# Fitting a nanobody to acylphosphatase, one side chain at a time

This site on acylphosphatase from Gammaproteobacteria posed a mixed chemical problem. An exposed tryptophan and leucine lay among charged and amide side chains, so a binder had to cover greasy surface while leaving polar groups with partners or access to water.

Target sequence: MKKIQVKVNGKVQGVWFRQSTKQVAQELGIVGYAHNLPDSSVDVVAIGEEESIRQLIHFLEKGPELALVTGITISDYHGAGFTSFTTD

Starting nanobody (VHH) sequence: QVQLQESGGGLVQAGGSLRLSCTTSGLTSGNIAYSWFRQAPGEEREFVGAIDSIDDDTDYADSVKGRFTISRDNAKNTFYLQMNSLKTEDTAVYYCAAAELSRLLGPLVFEYWGQGTQVTVSS

Co-folded model of the target and the binder:
């Protein structure tokens, strides 16, 4: 199991980004969350199999059609586990 | 064979409310993102908001958050845009659109579109 935290920068709030991330994560069997941050970025925590996490990262680099991702920052996640993938 | 049809547009005074409807047919996936877009003359099409078919999760553009609400009636194959506290800058042609979520492992694409309904907000 791989555990990551990703900060996603760009035009990424109010563009279906968190919901698209949740939908991709659920399809891949990934648990965690996607939350809007006050600085207009999105905070994503993802726990899953390594290949699934690689696919999620690929999605996060692009986002849905409406989003404009200008960059992502990936770090290891060391916090509590999850039973599902949620927004908010 | 997928069809989306908007209704409920019209003329309303600023501060007023209006509800748009989008009737859908021919969608076979149980996993859909239902959305509203708008376009004012001479402007690019703008995302208004969307609701998913699984758990009714919603997201809205900042320009409408707190004023507009999207909901669904699955029994009627219809989703709605409730517009409250309307402003003259909300004047636009409103489109409903849909994306089938089986395409989410690739780019999210709103493939299906209605014809549009005019909403005009007078001062």
């Amino acid at each position: 199991m791989k555990k990551i935290q990703v900060k996603v920068n760009g035009k990424v709030q109010g563009v279906w980004f968190r919901q698209s991330t949740k939908q991709v994560a659920q399809e891949l069997g990934i648990v965690g969350y996607a939350h809007n941050l006050p600085d207009s970025s999105v905070d994503v925590v993802a726990i899953g199999e390594e290949e699934s996490i690689r696919q999620l990262i690929h999605f996060l680099e692009k986002g849905p059609e409406l989003a404009l991702v200008t960059g992502i920052t990936i770090s290891d996640y060391h916090g509590a586990g999850f039973t599902s993938f949620t927004t908010d | 064979q997928v069809q989306l049809q908007e209704s409920g547009g019209g003329l309303v005074q600023a501060g007023g409310s209006l509800r748009l409807s989008c009737t859908t047919s021919g969608l076979t996936s149980g996993n859909i993102a239902y959305s509203w877009f708008r376009q004012a003359p001479g402007e690019e099409r703008e995302f208004v908001g969307a609701i998913d078919s699984i758990d009714d999760d919603t997201d809205y553009a900042d320009s409408v958050k707190g004023r507009f609400t999207i909901s669904r009636d699955n029994a009627k194959n219809t989703f709605y845009l409730q517009m409250n506290s309307l402003k003259t800058e909300d004047t636009a042609v409103y489109y409903c659109a849909a994306a089938e979520l089986s395409r989410l492992l690739g780019p999210l694409v709103f493939e299906y579109w209605g014809q549009g309904t005019q909403v005009t907000v007078s001062s």

Every structure and change in binding described here was computed rather than measured. Residues are numbered sequentially along each chain, without an antibody numbering scheme. Each variant was made from and compared with the best design up to that point, called the working design.

## 1. D59Y

D59, in the binder's CDR2, lay against target W16 and Q19 and formed a salt bridge with R18. With tyrosine there, predicted binding was much weaker. No reliable pose emerged, but losing the charge pair while adding a bulky ring was a plausible cause.

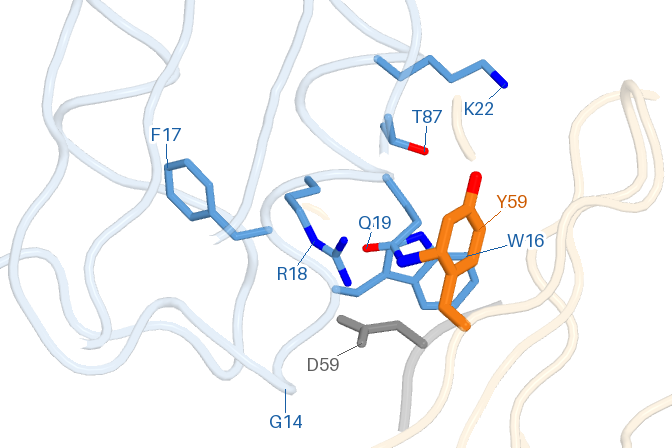
D59Y with the old side chain in gray, the new one in orange, and nearby target residues, including W16, R18 and Q19, in blue. The close-ups each come from a single predicted structure, whose polar contacts are dashed; the description keeps to bonds found in a majority of the models.

## 2. L101M

Methionine replaced the binder's L101, a CDR3 residue resting on target Q23. Predicted affinity increased greatly, and this became the working design.

M101 kept Q23 and also reached W16, probably because its unbranched, flexible chain could span both. Binder D57 gained a hydrogen bond to target Q19, binder P107 met target E65, and binder L108 moved from target P64 to W16.

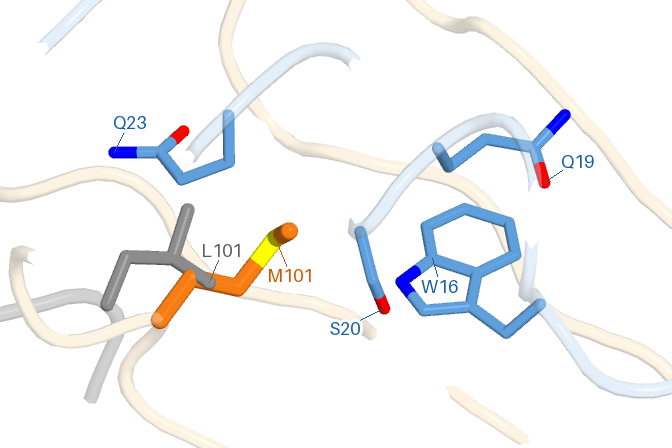
L101M beside target W16, Q19, S20 and Q23.

## 3. D55F

The binder's D55, in CDR2, formed a salt bridge with target K22. Its replacement by phenylalanine was predicted to weaken binding sharply.

The ring touched target K22 and Q26 but could not pair with a charge. Binder D52 also lost its bridge to K22, and D57 let go of target Q19, suggesting that these polar contacts depended on one another.

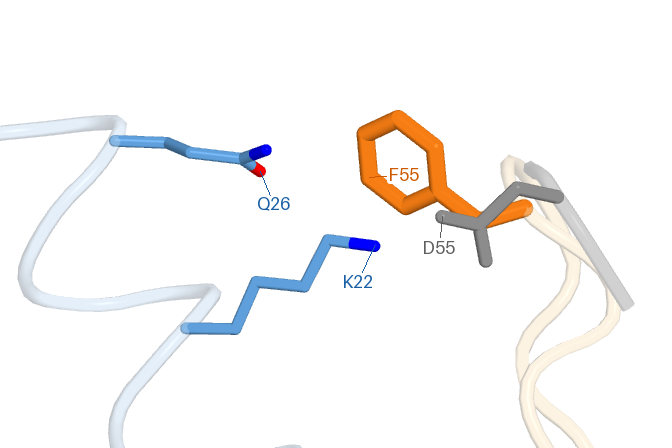
D55F with target K22 and Q26.

## 4. A50T

In CDR2, the methyl group of binder A50 sat against target W16. Threonine was expected to reduce affinity severely. The complex could not be modelled with confidence; a branched, partly polar side chain may have fitted poorly so near the indole ring.

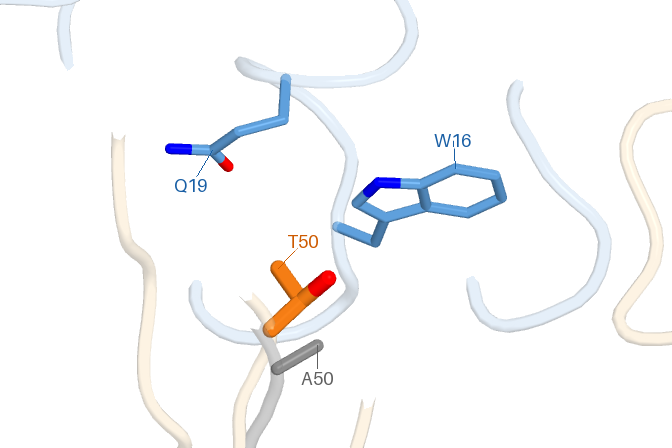
A50T near target W16 and Q19.

## 5. A50Y

The same alanine beside target W16 was next changed to tyrosine. Predicted binding was far weaker, with no dependable pose. Aromatic rings can stack, but they need room, which this position probably lacked.

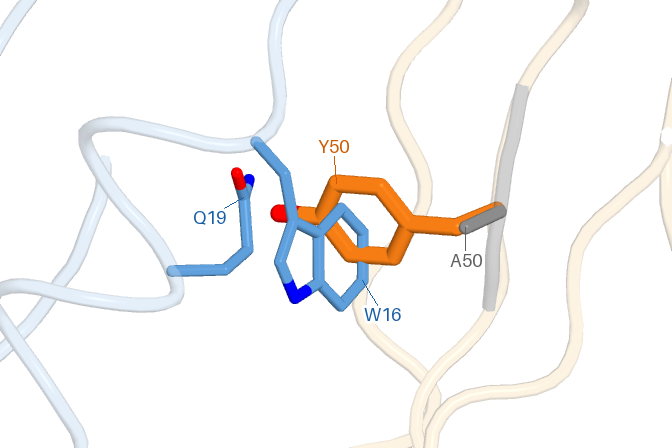
A50Y overlaid on the earlier design's pose, with target W16 and Q19.

## 6. A99M

Binder A99, in CDR3, had no consistent contact with the target. Methionine increased predicted affinity and joined L101M in the working design.

M99 reached target W16, while binder L108 shifted from W16 to S20. Binder V109 took over from P107 against target E65, and the backbone of binder F110 gained a hydrogen bond to that glutamate, although binder D59 lost its packing against target Q19. The benefit may have come from resettling the loop as well as from covering W16.

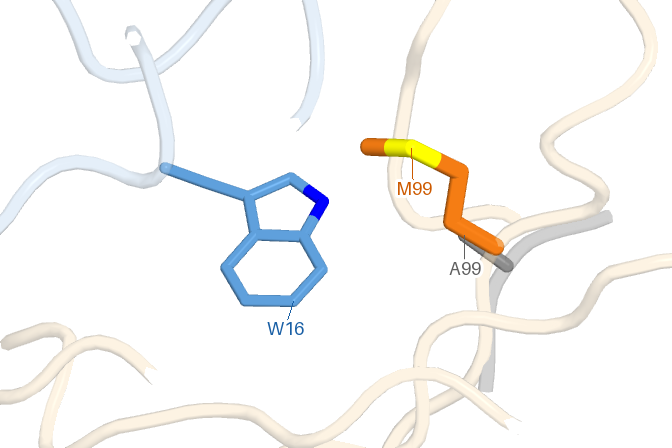
A99M and target W16.

## 7. V109T

Threonine replaced binder V109, the CDR3 residue now leaning on target E65. Predicted affinity decreased steeply, and the binder's placement became uncertain. The two side chains have nearly the same shape, which pointed to the exchange of a methyl for a hydroxyl as the likely cost.

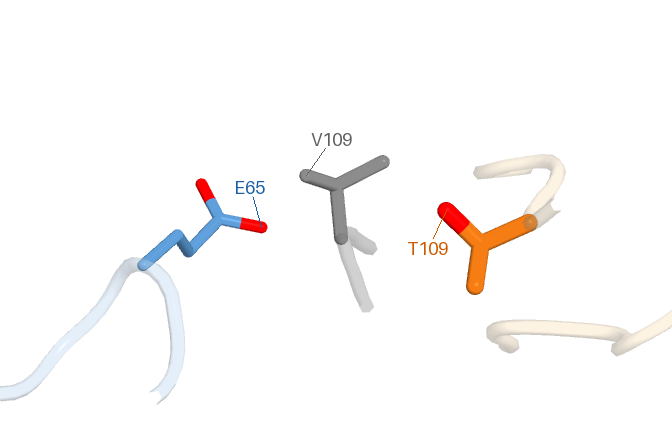
V109T superimposed on the earlier design's pose, beside target E65.

## 8. I51Y

Binder I51, in CDR2, only grazed target W16. Tyrosine here was predicted to weaken binding greatly. It too just brushed W16, so the contacts did not explain the result.

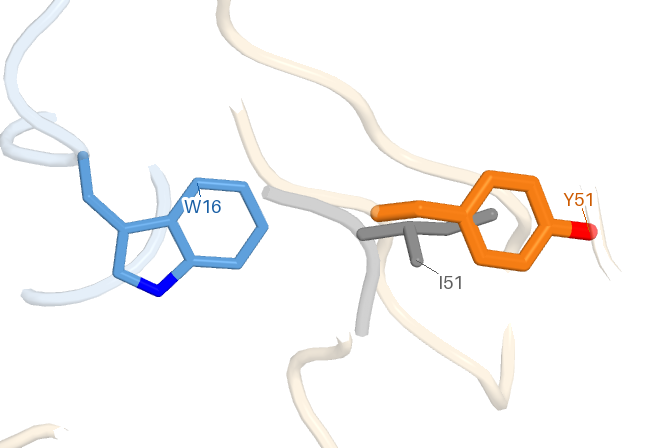
I51Y with target W16.

## 9. L108T

The binder's L108, in CDR3, lay against target S20 and F59 before its replacement by threonine. Predicted binding became much weaker. The nanobody adopted a different pose, in which T108 had no lasting target contact. A shorter, more polar side chain probably could not fill the leucine's place.

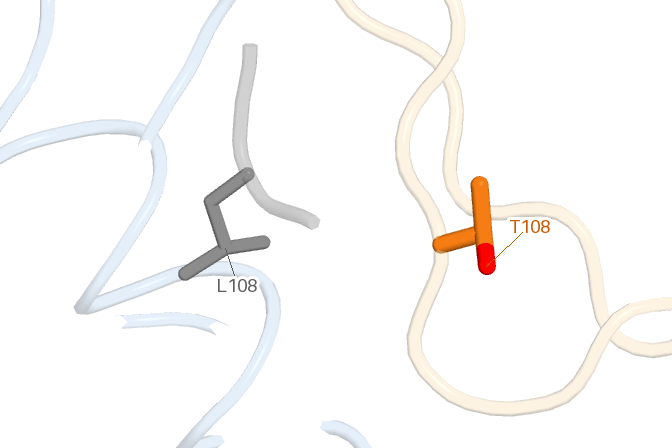
L108T with the old binder laid onto the new pose and no target residue near enough to draw.

## 10. V109S

This variant put serine in place of binder V109, against target E65. Predicted affinity decreased, though less than with threonine.

S109 still touched E65, but the hydrogen bond from binder F110 to E65 gave way to one between the backbones of binder L108 and E65. At target Q19, binder D59 regained contact and D57 lost its hydrogen bond. Both replacements at 109 suggested a preference for a nonpolar residue, though why threonine fared worse remained unclear.

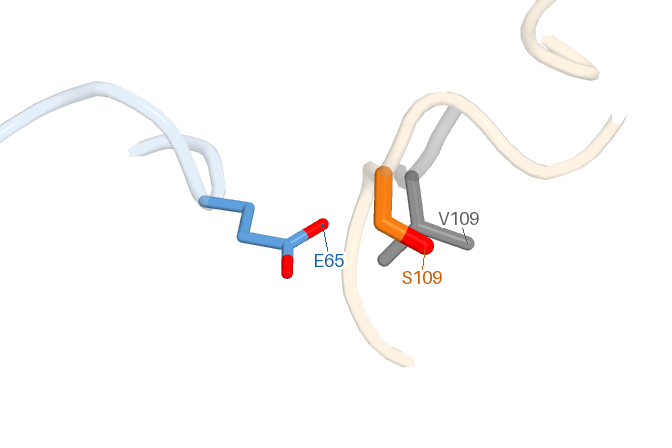
V109S next to target E65.

## 11. L108M

Binder L108, still touching target S20 and F59, was changed to methionine. The replacement was expected to enhance affinity and was carried forward alongside L101M and A99M.

M108 lay against target S20 and Q23, and binder D59 recovered its contact with target Q19. A long, flexible, nonpolar chain seemed able to follow the helix surface where threonine could not.

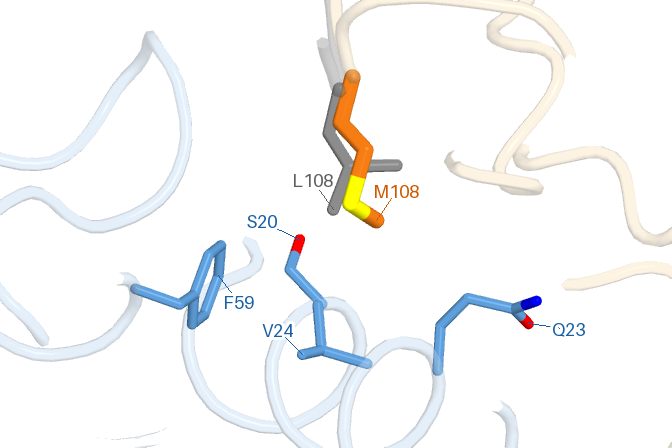
L108M among target S20, Q23, V24 and F59.

## 12. T58M

Binder T58, in CDR2, formed a hydrogen bond to target Q19 through its backbone. Methionine left predicted binding essentially unchanged, and the working design kept threonine. M58 made the same bond, which likely explained the tolerance, since a main-chain contact can survive a change of side chain.

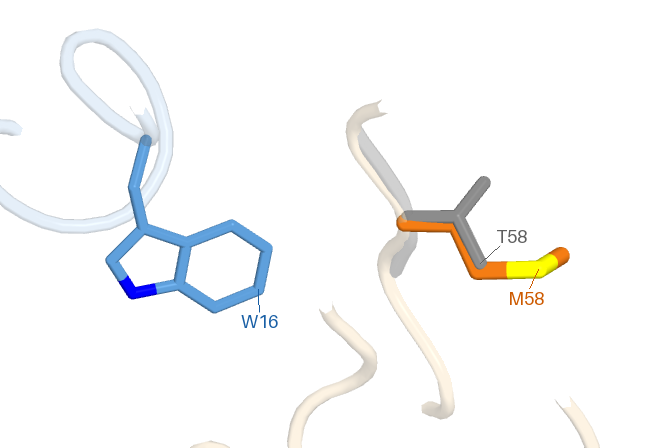
T58M shown with target W16.

## 13. N31Y

Tyrosine replaced binder N31, a CDR1 residue hydrogen-bonded to target Q23. A large decrease in predicted affinity followed. Y31 rested on Q23 without that bond, while the backbone of binder M101 gained one to Q23. The small amide was apparently a better partner for this glutamine than the ring.

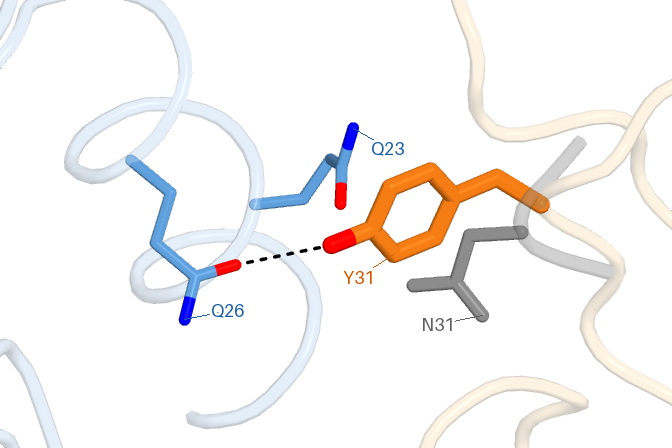
N31Y near target Q23 and Q26.

## 14. M108H

The binder's M108, lying along target S20 and Q23, was exchanged for histidine. This was predicted to weaken binding substantially, and no trustworthy pose was found. A rigid, polar ring was presumably a poor substitute for a pliable, nonpolar chain.

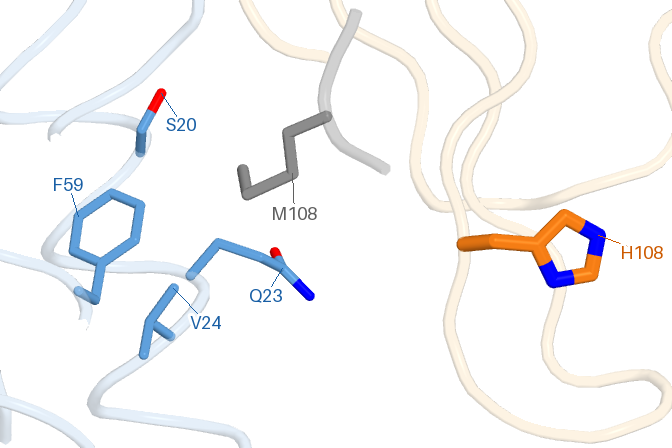
M108H placed on the earlier design's pose, with target S20, Q23, V24 and F59.

## 15. M108V

Valine was then tried in place of the same methionine beside target S20 and Q23. Predicted binding was far weaker.

V108 made no stable target contact. Binder M101 lost target W16, and binder V109 and F110 lost target E65, although binder L105 picked up target V24 and L28. Nonpolar character alone seemed insufficient: valine, like threonine, is short and branches next to the backbone, whereas leucine and methionine reach farther.

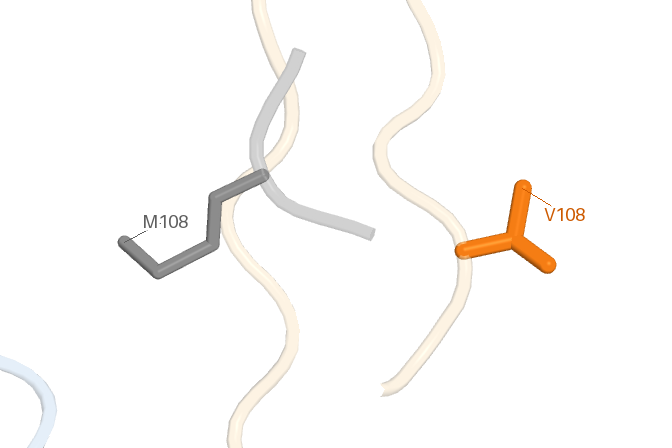
M108V with the old binder overlaid on the new pose and no target residue within drawing range.

## 16. A50K

Lysine replaced binder A50, the CDR2 alanine against target W16. It was expected to reduce affinity greatly and yielded no convincing pose. Three chemically different, larger residues had now fared alike here, making limited space the simplest explanation.

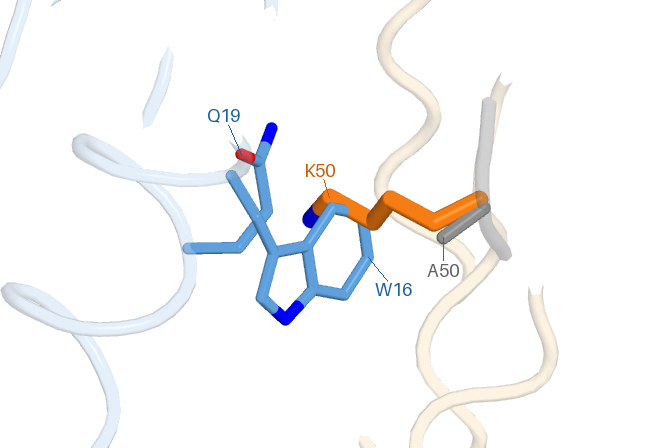
A50K laid onto the earlier design's pose, with target W16 and Q19.

## 17. M99P

Binder M99, which by now touched target W16 only lightly, was changed to proline. Predicted affinity decreased sharply.

P99 had no persistent target contact. Binder M108 lost target Q23, and binder V109 and F110 lost target E65, while binder N31 gained packing against Q23. Proline restricts the backbone and lacks an amide hydrogen, so it may have distorted CDR3 well beyond its own position.

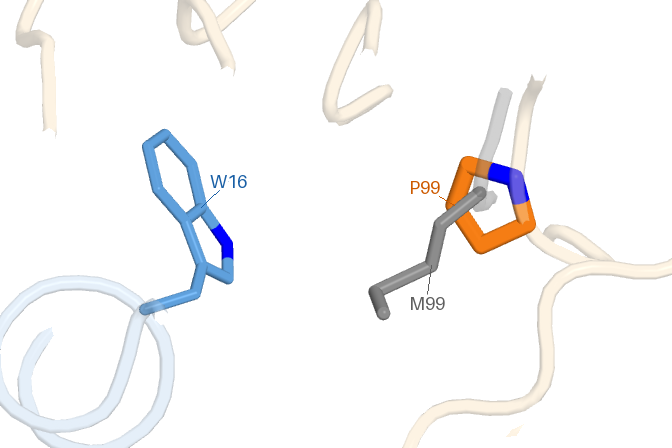
M99P and target W16.

## What this target wants from a binder

The best design was A99M+L101M+L108M, with predicted binding much stronger than that of the starting nanobody and a confidently modelled interface.

Final sequence: QVQLQESGGGLVQAGGSLRLSCTTSGLTSGNIAYSWFRQAPGEEREFVGAIDSIDDDTDYADSVKGRFTISRDNAKNTFYLQMNSLKTEDTAVYYCAAMEMSRLLGPMVFEYWGQGTQVTVSS

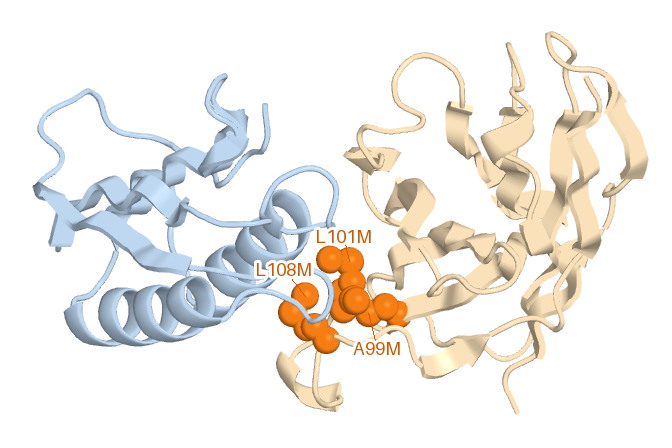
The whole final complex, with the target pale blue, the binder pale orange and side chains that differ from the start as orange spheres.

The predictions favored surrounding target W16 with small residues at binder A33 and A50 and longer, flexible ones from CDR3. Methionine suited binder positions 99, 101 and 108, with the last two lying against the target helix at Q23. The binder's aromatic F37, F47 and F110 covered target L66, though neither they nor A33 were varied.

Around that core, the predictions favored keeping matched polar partners: binder D52, D55 and D57 for target K22, binder D59 for target R18, and binder N31 for target Q23. Beside target E65, they preferred valine at binder position 109. Position 58, which bonded through its backbone, tolerated methionine.

In the binder, the predictions argued against enlarging A50, placing aromatic rings at 31, 51, 55 or 59, using short or polar residues at 108, adding a hydroxyl at 109, and introducing proline at 99.